# Binding a strand edge on an Acinetobacter DUF600 protein

An exposed β-strand offers backbone hydrogen bonds that almost any sequence could make, so recognition also depends on the surrounding side chains. On this target, a DUF600 family protein from Acinetobacter, those are a mixture of hydrophobic and acidic groups. A binder must cover the former without stranding the latter away from water.

Target sequence: MEDQLNLLNDLAIEIFTLLDGKEHPYRYEYKFNPDEGWAQFGLYFTKNSEMTSVSLNEISFEHLIPLCEKLHQVMNAHTGGDWRKFILDINEKKEVKTNFIYEIQSCMDEFND

Starting design, a 73-residue minibinder: QNPNDFVMLSPKAREAFIKSLEKIDKDDKEEVKSLLSILKNAKEGIVRLSDLKAIMRILEKNGFLPDPLKKNQ

Structure prediction before any mutation:
């Protein structure tokens, strides 16, 4: 439990660092499928009242991804739960909200639209 | 699912996509060249979801992958 809270705090600090100067709210989405061998993620801020994604040329995800992997390991060890996606929202008051989703995820669901 | 999302590919998956794209002959040559450049320059194997979709569509069109839209039907 304490390790989970520390990891969530580390994630929030990294997001604040990556998005310094950007308008709130911030959102980070991370999902993965270990059987298919991929991870999918998005980092967002607000621009002109619209949720706006970051550019690969502006930031690096090298610190966020290991934190997400550790978070999953710690939560699985503590609760036995095996979430496959989480959403982290940070509002203008720097309040962090999380949502964990346990359904198996697909990278290519967009093609089924 | 935001088309501006990112996907991290394992080194094995990234190399497999590169090798398959390199086998495509003259059809779609400019798009293949662009997608190869994206894969080869992808730091940590990270690409945009839209680029991965384009890679998979072009590979399927050329007989290298099953239609991903049909796998889940």
């Amino acid at each position: 439990m304490e390790d989970q809270l520390n990891l969530l705090n580390d994630l929030a600090i990294e997001i604040f660092t990556l998005l310094d100067g950007k308008e709130h709210p911030y959102r980070y989405e991370y999902k993965f499928n270990p059987d298919e061998g991929w991870a999918q993620f998005g980092l967002y801020f607000t621009k002109n009242s619209e949720m706006t994604s970051v550019s690969l040329n502006e930031i690096s995800f090298e610190h966020l991804i290991p934190l997400c992997e550790k978070l999953h390991q710690v939560m699985n060890a503590h609760t036995g739960g095996d979430w496959r996606k989480f959403i982290l929202d940070i509002n203008e008051k720097k309040e962090v909200k999380t949502n964990f989703i346990y359904e198996i995820q697909s990278c290519m669901d967009e093609f089924n639209d | 699912q935001n088309p501006n999302d990112f996907v991290m590919l394992s080194p094995k998956a990234r190399e497999a996509f590169i090798k398959s794209l390199e086998k495509i002959d003259k059809d779609d040559k400019e798009e293949v060249k662009s997608l190869l450049s994206i894969l080869k320059n992808a730091k940590e194997g990270i690409v945009r979801l839209s680029d991965l979709k384009a890679i998979m569509r072009i590979l399927e069109k050329n007989g290298f992958l099953p239609d991903p839209l049909k796998k889940n039907q």

All structures here are models, and every statement about binding is a prediction drawn from them rather than a measurement. Each round modifies the working design, the best so far, and its substitutions are carried forward only if they bring a predicted gain. Substituted residues always belong to the binder.

## The paired strand and its surroundings

Round 1 makes Gln1→Lys + Val7→Asn + Met8→Phe. Gln1 only grazes the target, Val7 rests against the target's Gln40 and Cys107, and Met8 pairs backbones with its Ala39 while touching Ile65. Computed binding goes down, and the model cannot place the binder reliably. A polar residue at 7 or a rigid ring at 8 may disturb the pairing.

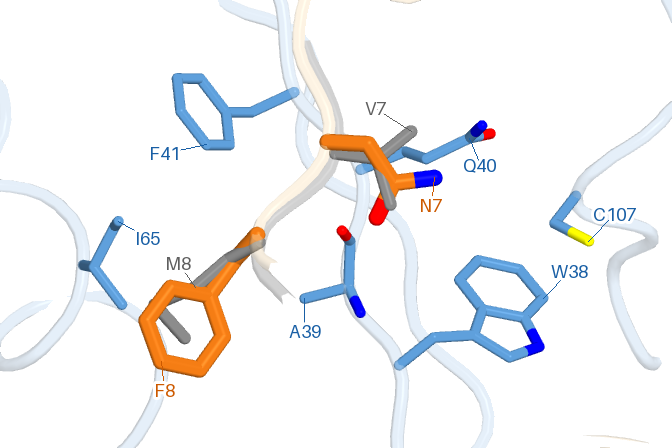
Met8→Phe and Val7→Asn near the target's Ala39, Gln40 and Ile65, with old side chains gray, new ones orange and target residues blue. Here and below, any dashes link polar atoms that lie close in one sampled model; a bond that most other predictions lack is treated as absent in the text.

Round 2, Gln1→Met + Val7→Phe + Glu44→Pro, alters the same terminal glutamine and strand valine, along with a loop glutamate that touches the target's Glu62. The result is a predicted loss, again without a dependable binding geometry. Phenylalanine could crowd the strand, or proline could distort the loop.

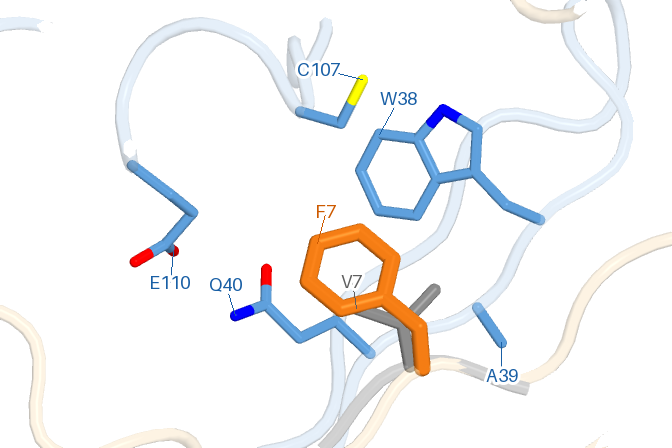
Val7→Phe beside the target's Trp38, Gln40 and Cys107.

In round 3 the substitutions are Asp5→Met + Ile46→Leu + Arg57→Gln. Asp5 hydrogen-bonds to the target's Gln40 and Tyr44, Ile46 lies against its Phe41, and Arg57 against its Phe111. The set is predicted to destabilize the complex, whose arrangement becomes uncertain. Methionine cannot reproduce aspartate's hydrogen bonds, which may contribute.

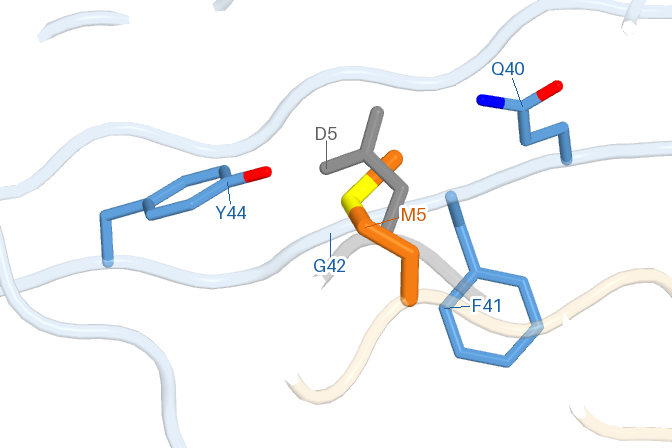
Asp5→Met with the target's Gln40, Phe41 and Tyr44.

Round 4 introduces Met8→Arg + Ala13→Val + Pro68→Ala. Met8 touches the target's Ala39 and Ile65, while the other two make no lasting contact. Computed binding goes up, and all three enter the working design. Arg8 preserves the old contacts and adds a salt bridge to the target's Glu69, Val13 reaches its Gly37, and Ala68 has no steady partner. Arginine plausibly suits this spot because its hydrocarbon stem covers isoleucine while its charged tip meets glutamate, although its contribution is not isolated.

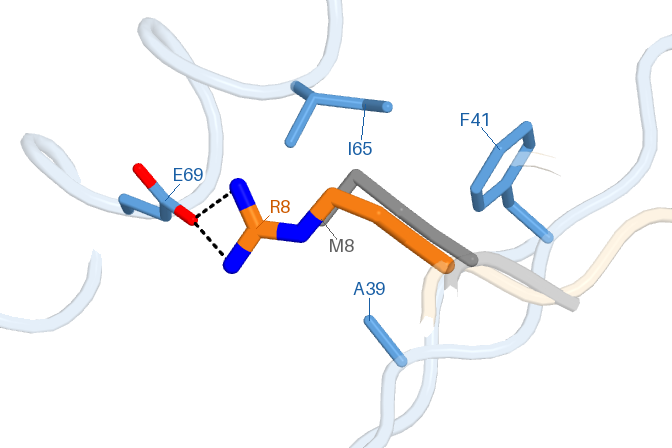
Met8→Arg with the target's Ala39, Ile65 and Glu69.

Round 5 tests Phe6→Asp alone. Phe6 pairs backbones with the target's Phe41 and lies against that residue, Ser55, Leu56 and Phe61. The substitution is predicted to stabilize the complex and is kept. Asp6 retains the pairing and the contacts with Phe41 and Leu56, while the binder's Ile46 shifts from the target's Ile65 to Glu62 and its Lys53 meets the target's Phe111. The contacts do not readily explain why a small acid should outperform an aromatic ring here.

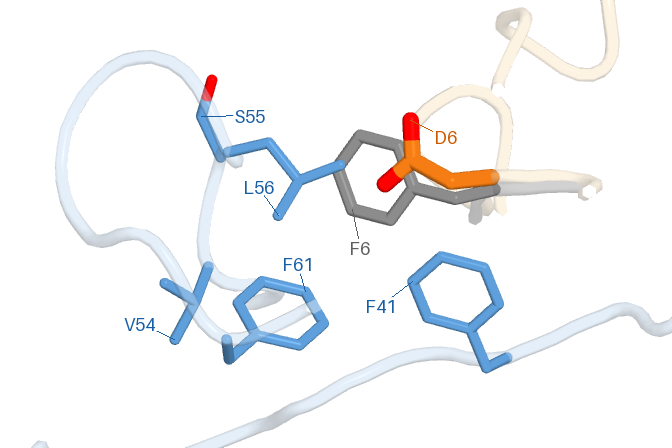
Phe6→Asp near the target's Phe41, Leu56 and Phe61.

Round 6 combines Asp6→Gln + Arg8→Gln + Ile46→Phe. The first two positions pair with the target's strand, Arg8 also bridges to its Glu69, and Ile46 touches its Phe41 and Glu62. Computed binding goes down sharply, and no reliable placement emerges. Losing the positive charge at 8 and adding bulk at 46 are both possible causes.

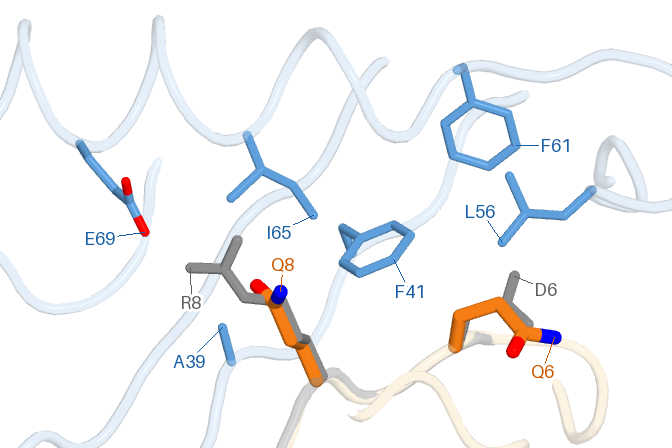
Asp6→Gln and Arg8→Gln opposite the target's Ala39, Phe41 and Glu69.

Round 7 makes Val7→Ile + Arg8→Leu + Ala68→Gly. Val7 touches the target's Gln40, Arg8 its Ala39, Ile65 and Glu69, and Ala68 merely brushes its Asp35 and Glu36. This is a predicted loss. Ile7 still meets Gln40, Gly68 stays peripheral, and Leu8 keeps the pairing and the Ile65 contact but cannot form the salt bridge. The missing charge pair is a likely factor, though not the only candidate.

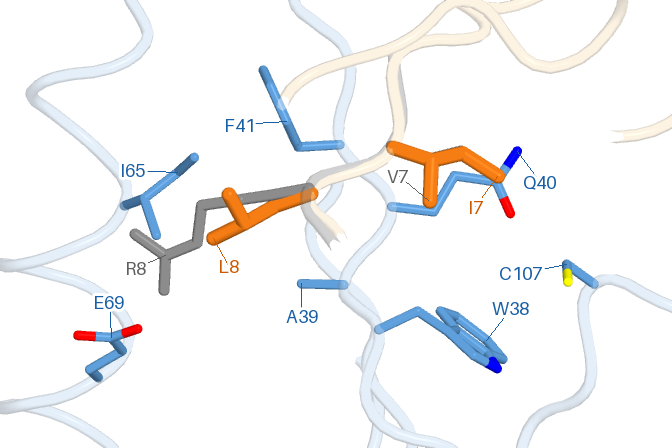
Arg8→Leu and Val7→Ile with the target's Gln40, Ile65 and Glu69.

## Helix 3 and the amino-terminal segment

Round 8 is Met56→Leu, at a position in helix 3 that rests on the target's Met108 and Phe111. Computed binding goes up, so the leucine stays. It touches the same partners, while the binder's Leu49 gains contact with the target's Gln40 and its Asp5 moves near the like-charged Glu29. Leucine is less flexible than methionine and may cover this hydrophobic patch at a smaller entropic cost.

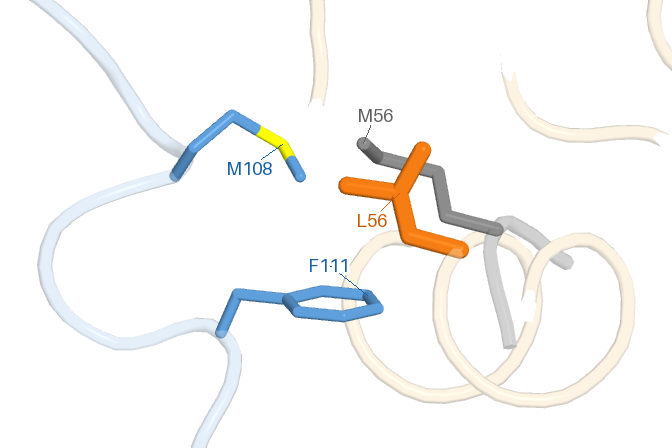
Met56→Leu against the target's Met108 and Phe111.

Round 9 applies Val7→Ile by itself, enlarging the residue that lies on the target's Gln40. The substitution is predicted to destabilize the complex. Ile7 additionally reaches the target's Trp38, but the binder's Leu49 loses Gln40, suggesting that even one extra carbon displaces neighbouring packing. It may therefore share responsibility for round 7.

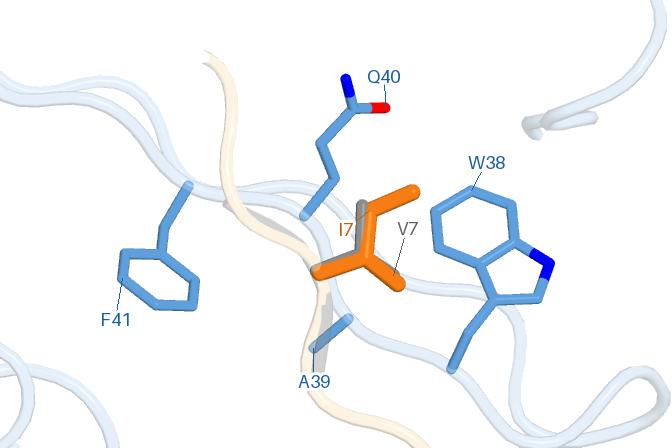
Val7→Ile beside the target's Trp38 and Gln40.

Round 10 brings Asn2→Gln + Ile46→Val + Arg57→Lys. Asn2 lies against the target's Tyr44, Ile46 against its Phe41 and Glu62, and Arg57 skims its Phe111. A large predicted loss follows. Gln2 makes a backbone hydrogen bond to Tyr44, Val46 retains only Phe41, and Lys57 has no steady partner. The binder's Asn4 also takes over from Asp5 at the target's Gln40, so these conservative substitutions may together unseat the amino terminus.

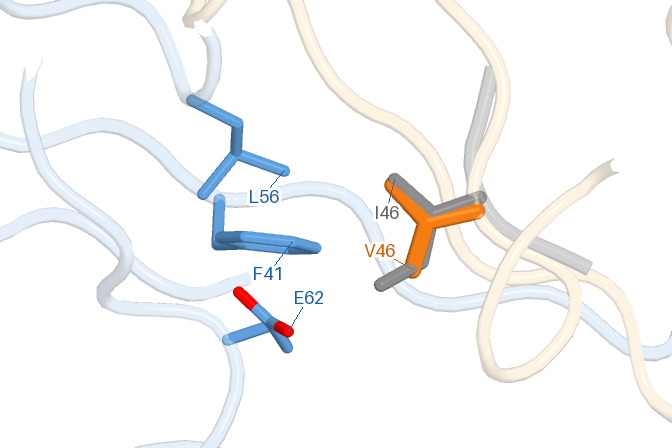
Ile46→Val near the target's Phe41, Leu56 and Glu62.

Round 11 comprises Asn2→Ser + Arg8→His + Lys71→Leu. Asn2 touches the target's Tyr44 and Lys71 its Met108, while Arg8 in the current model shows only its backbone pairing with Ala39. Computed binding goes down steeply, leaving the binder's position unresolved. Histidine, shorter and mostly neutral, probably complements this acidic area less well than arginine.

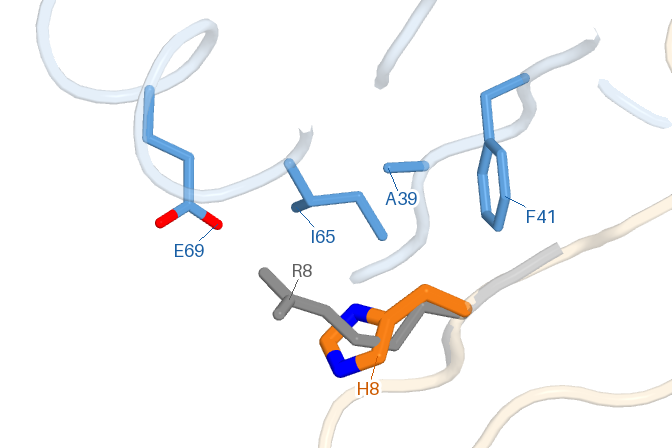
Arg8→His with the target's Ala39, Ile65 and Glu69.

Round 12 makes Asp5→Asn + Arg8→Glu + Val13→Pro. Asp5 hydrogen-bonds to the target's Gln40 and Tyr44 near Glu29, Arg8 pairs with its Ala39, and Val13 covers its Gly37. The combination is predicted to destabilize the complex greatly, and no trustworthy structure results. Glutamate at 8 could repel the target's Glu69, and proline could disturb helix 1.

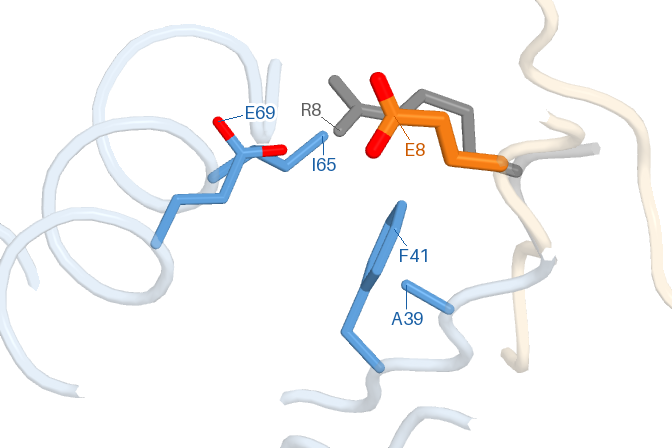
Arg8→Glu near the target's Ile65 and Glu69.

In round 13, Gln1→Arg + Asp6→Met + Val7→Ser replaces a residue that grazes the target's Lys31 and Glu110, together with the strand residues on its Phe41, Leu56 and Gln40. The predicted loss is large, and the binding geometry is undetermined. Serine favors strands less than valine does, which may loosen the pairing.

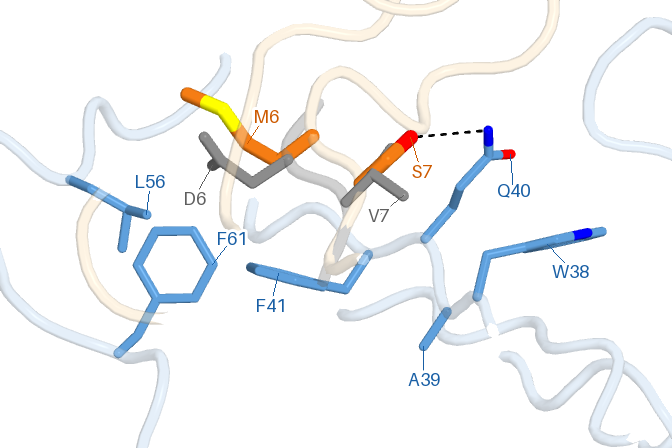
Asp6→Met and Val7→Ser along the target's Gln40, Phe41 and Leu56.

## The target's Glu36–Gly37 turn and carboxy-terminal region

Round 14 tests Gln1→Asp + Leu9→Gln + Leu69→Phe. Gln1 is marginal, Leu9 brushes the target's Gly37 and Trp38, and Leu69 rests on its Glu36 and Met108. Computed binding goes down markedly. Asp1 has no lasting contact, Gln9 remains peripheral, and Phe69 only skims leucine's former partners. The binder's Leu49 and Lys53 also lose the target's Gln40 and Glu110, respectively. The ring may fit poorly, or the new acid may be unwelcome near Glu110.

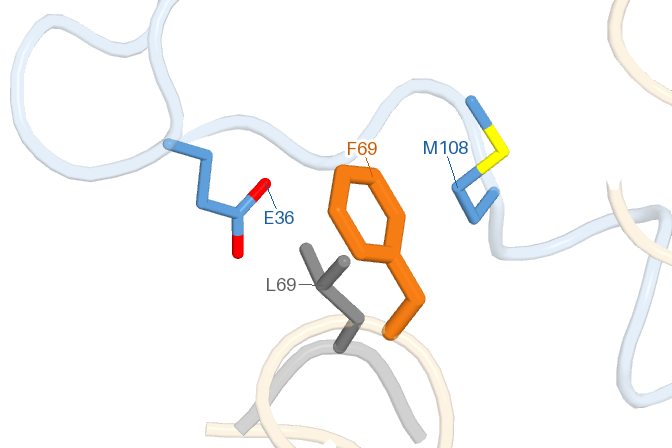
Leu69→Phe by the target's Glu36 and Met108.

Round 15 is Ser10→Val + Val13→Pro + Glu60→Asp. Ser10 pairs backbones with the target's Gly37, Val13 touches the same glycine, and Glu60 lies on the target's Phe111. The outcome is a large predicted loss. All these contacts persist, so they offer no explanation, though strain at the start of helix 1 is conceivable.

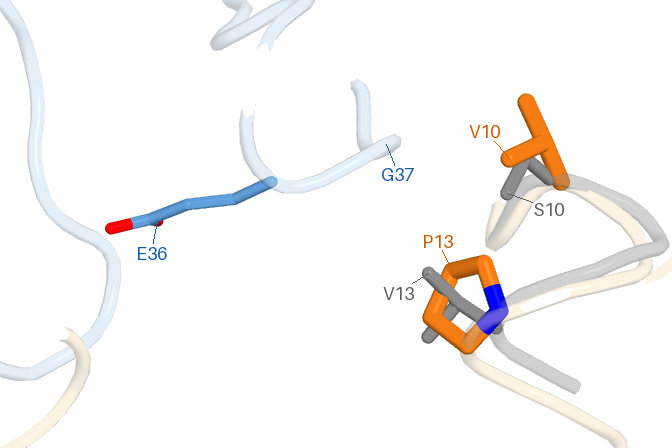
Ser10→Val and Val13→Pro at the target's Glu36 and Gly37.

Round 16 makes only Val13→Trp, at the residue covering the target's Gly37. It is predicted to destabilize the complex substantially. Trp13 keeps Gly37, touches the target's Glu36 and hydrogen-bonds to its backbone, but the binder's Leu69 loses Glu36 and its Leu49 loses the target's Gln40. The bulky indole seems to make its contacts at the expense of the wider fit.

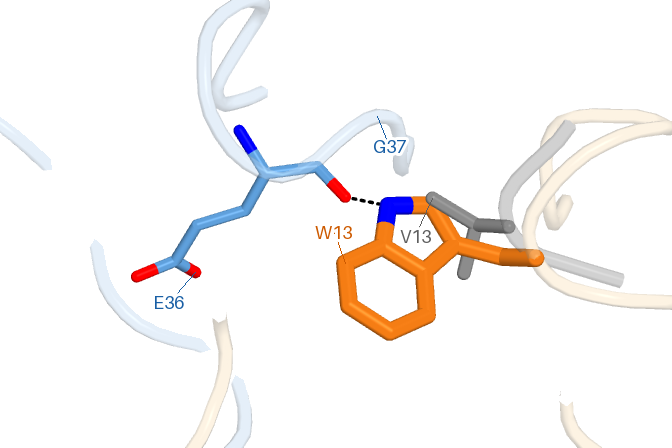
Val13→Trp beside the target's Glu36 and Gly37.

Round 17 introduces Leu52→Phe + Lys53→Met + Leu69→Ile. Leu52 scarcely reaches the target's Cys107, Lys53 lies on its Glu110 and forms a salt bridge with its Asp113, and Leu69 touches its Glu36 and Met108. Computed binding goes up, and all three are retained. Phe52 now meets Trp38 and Cys107, Met53 gives up the salt bridge but covers Glu110 and Phe111, and Ile69 adds Cys107. The binder's Gln1, Asn2 and Ser10 gain hydrogen bonds to the target's Glu110, Tyr44 and Gly37, respectively. Fuller hydrophobic coverage probably outweighs the lost charge pair, but no single substitution can be credited.

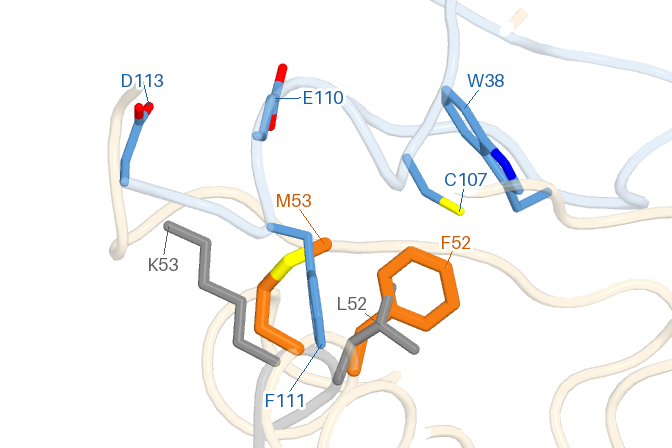
Lys53→Met and Leu52→Phe with the target's Trp38, Cys107, Glu110, Phe111 and Asp113.

## What the target asks of a binder

The design from round 17 is the best overall, with a confidently modelled interface and a large predicted gain over the start.

Final design: QNPNDDVRLSPKVREAFIKSLEKIDKDDKEEVKSLLSILKNAKEGIVRLSDFMAILRILEKNGFLPDAIKKNQ

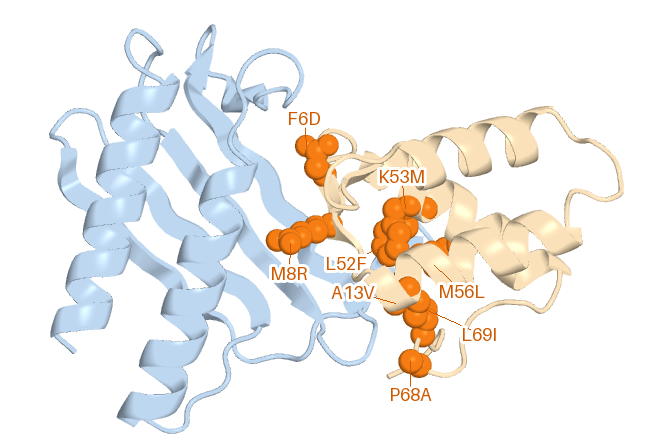
The final complex, with the target pale blue, the binder pale orange and side chains that differ from the start as orange spheres.

The predictions favor a binder whose positions 6, 8 and 10 pair backbones with the target's Phe41, Ala39 and Gly37. Single substitutions support aspartate over phenylalanine at 6 and valine over isoleucine at 7. Evidence from combined substitutions points to arginine at 8, long and positive enough to span the target's Ile65 and Glu69. It also favors keeping Asp5 for hydrogen bonds to the target's Gln40 and Tyr44, and Ile46 against its Phe41.

Over the target's Trp38, Cys107, Met108 and Phe111, the models prefer hydrophobic side chains: leucine at 56 and, as a group, phenylalanine at 52, methionine at 53 and isoleucine at 69. They disfavor extra bulk at 7 and 13, even when it adds contacts. Proline at 13 and replacements for Arg8 appear only in combinations with predicted losses, and are best avoided on that more tentative evidence.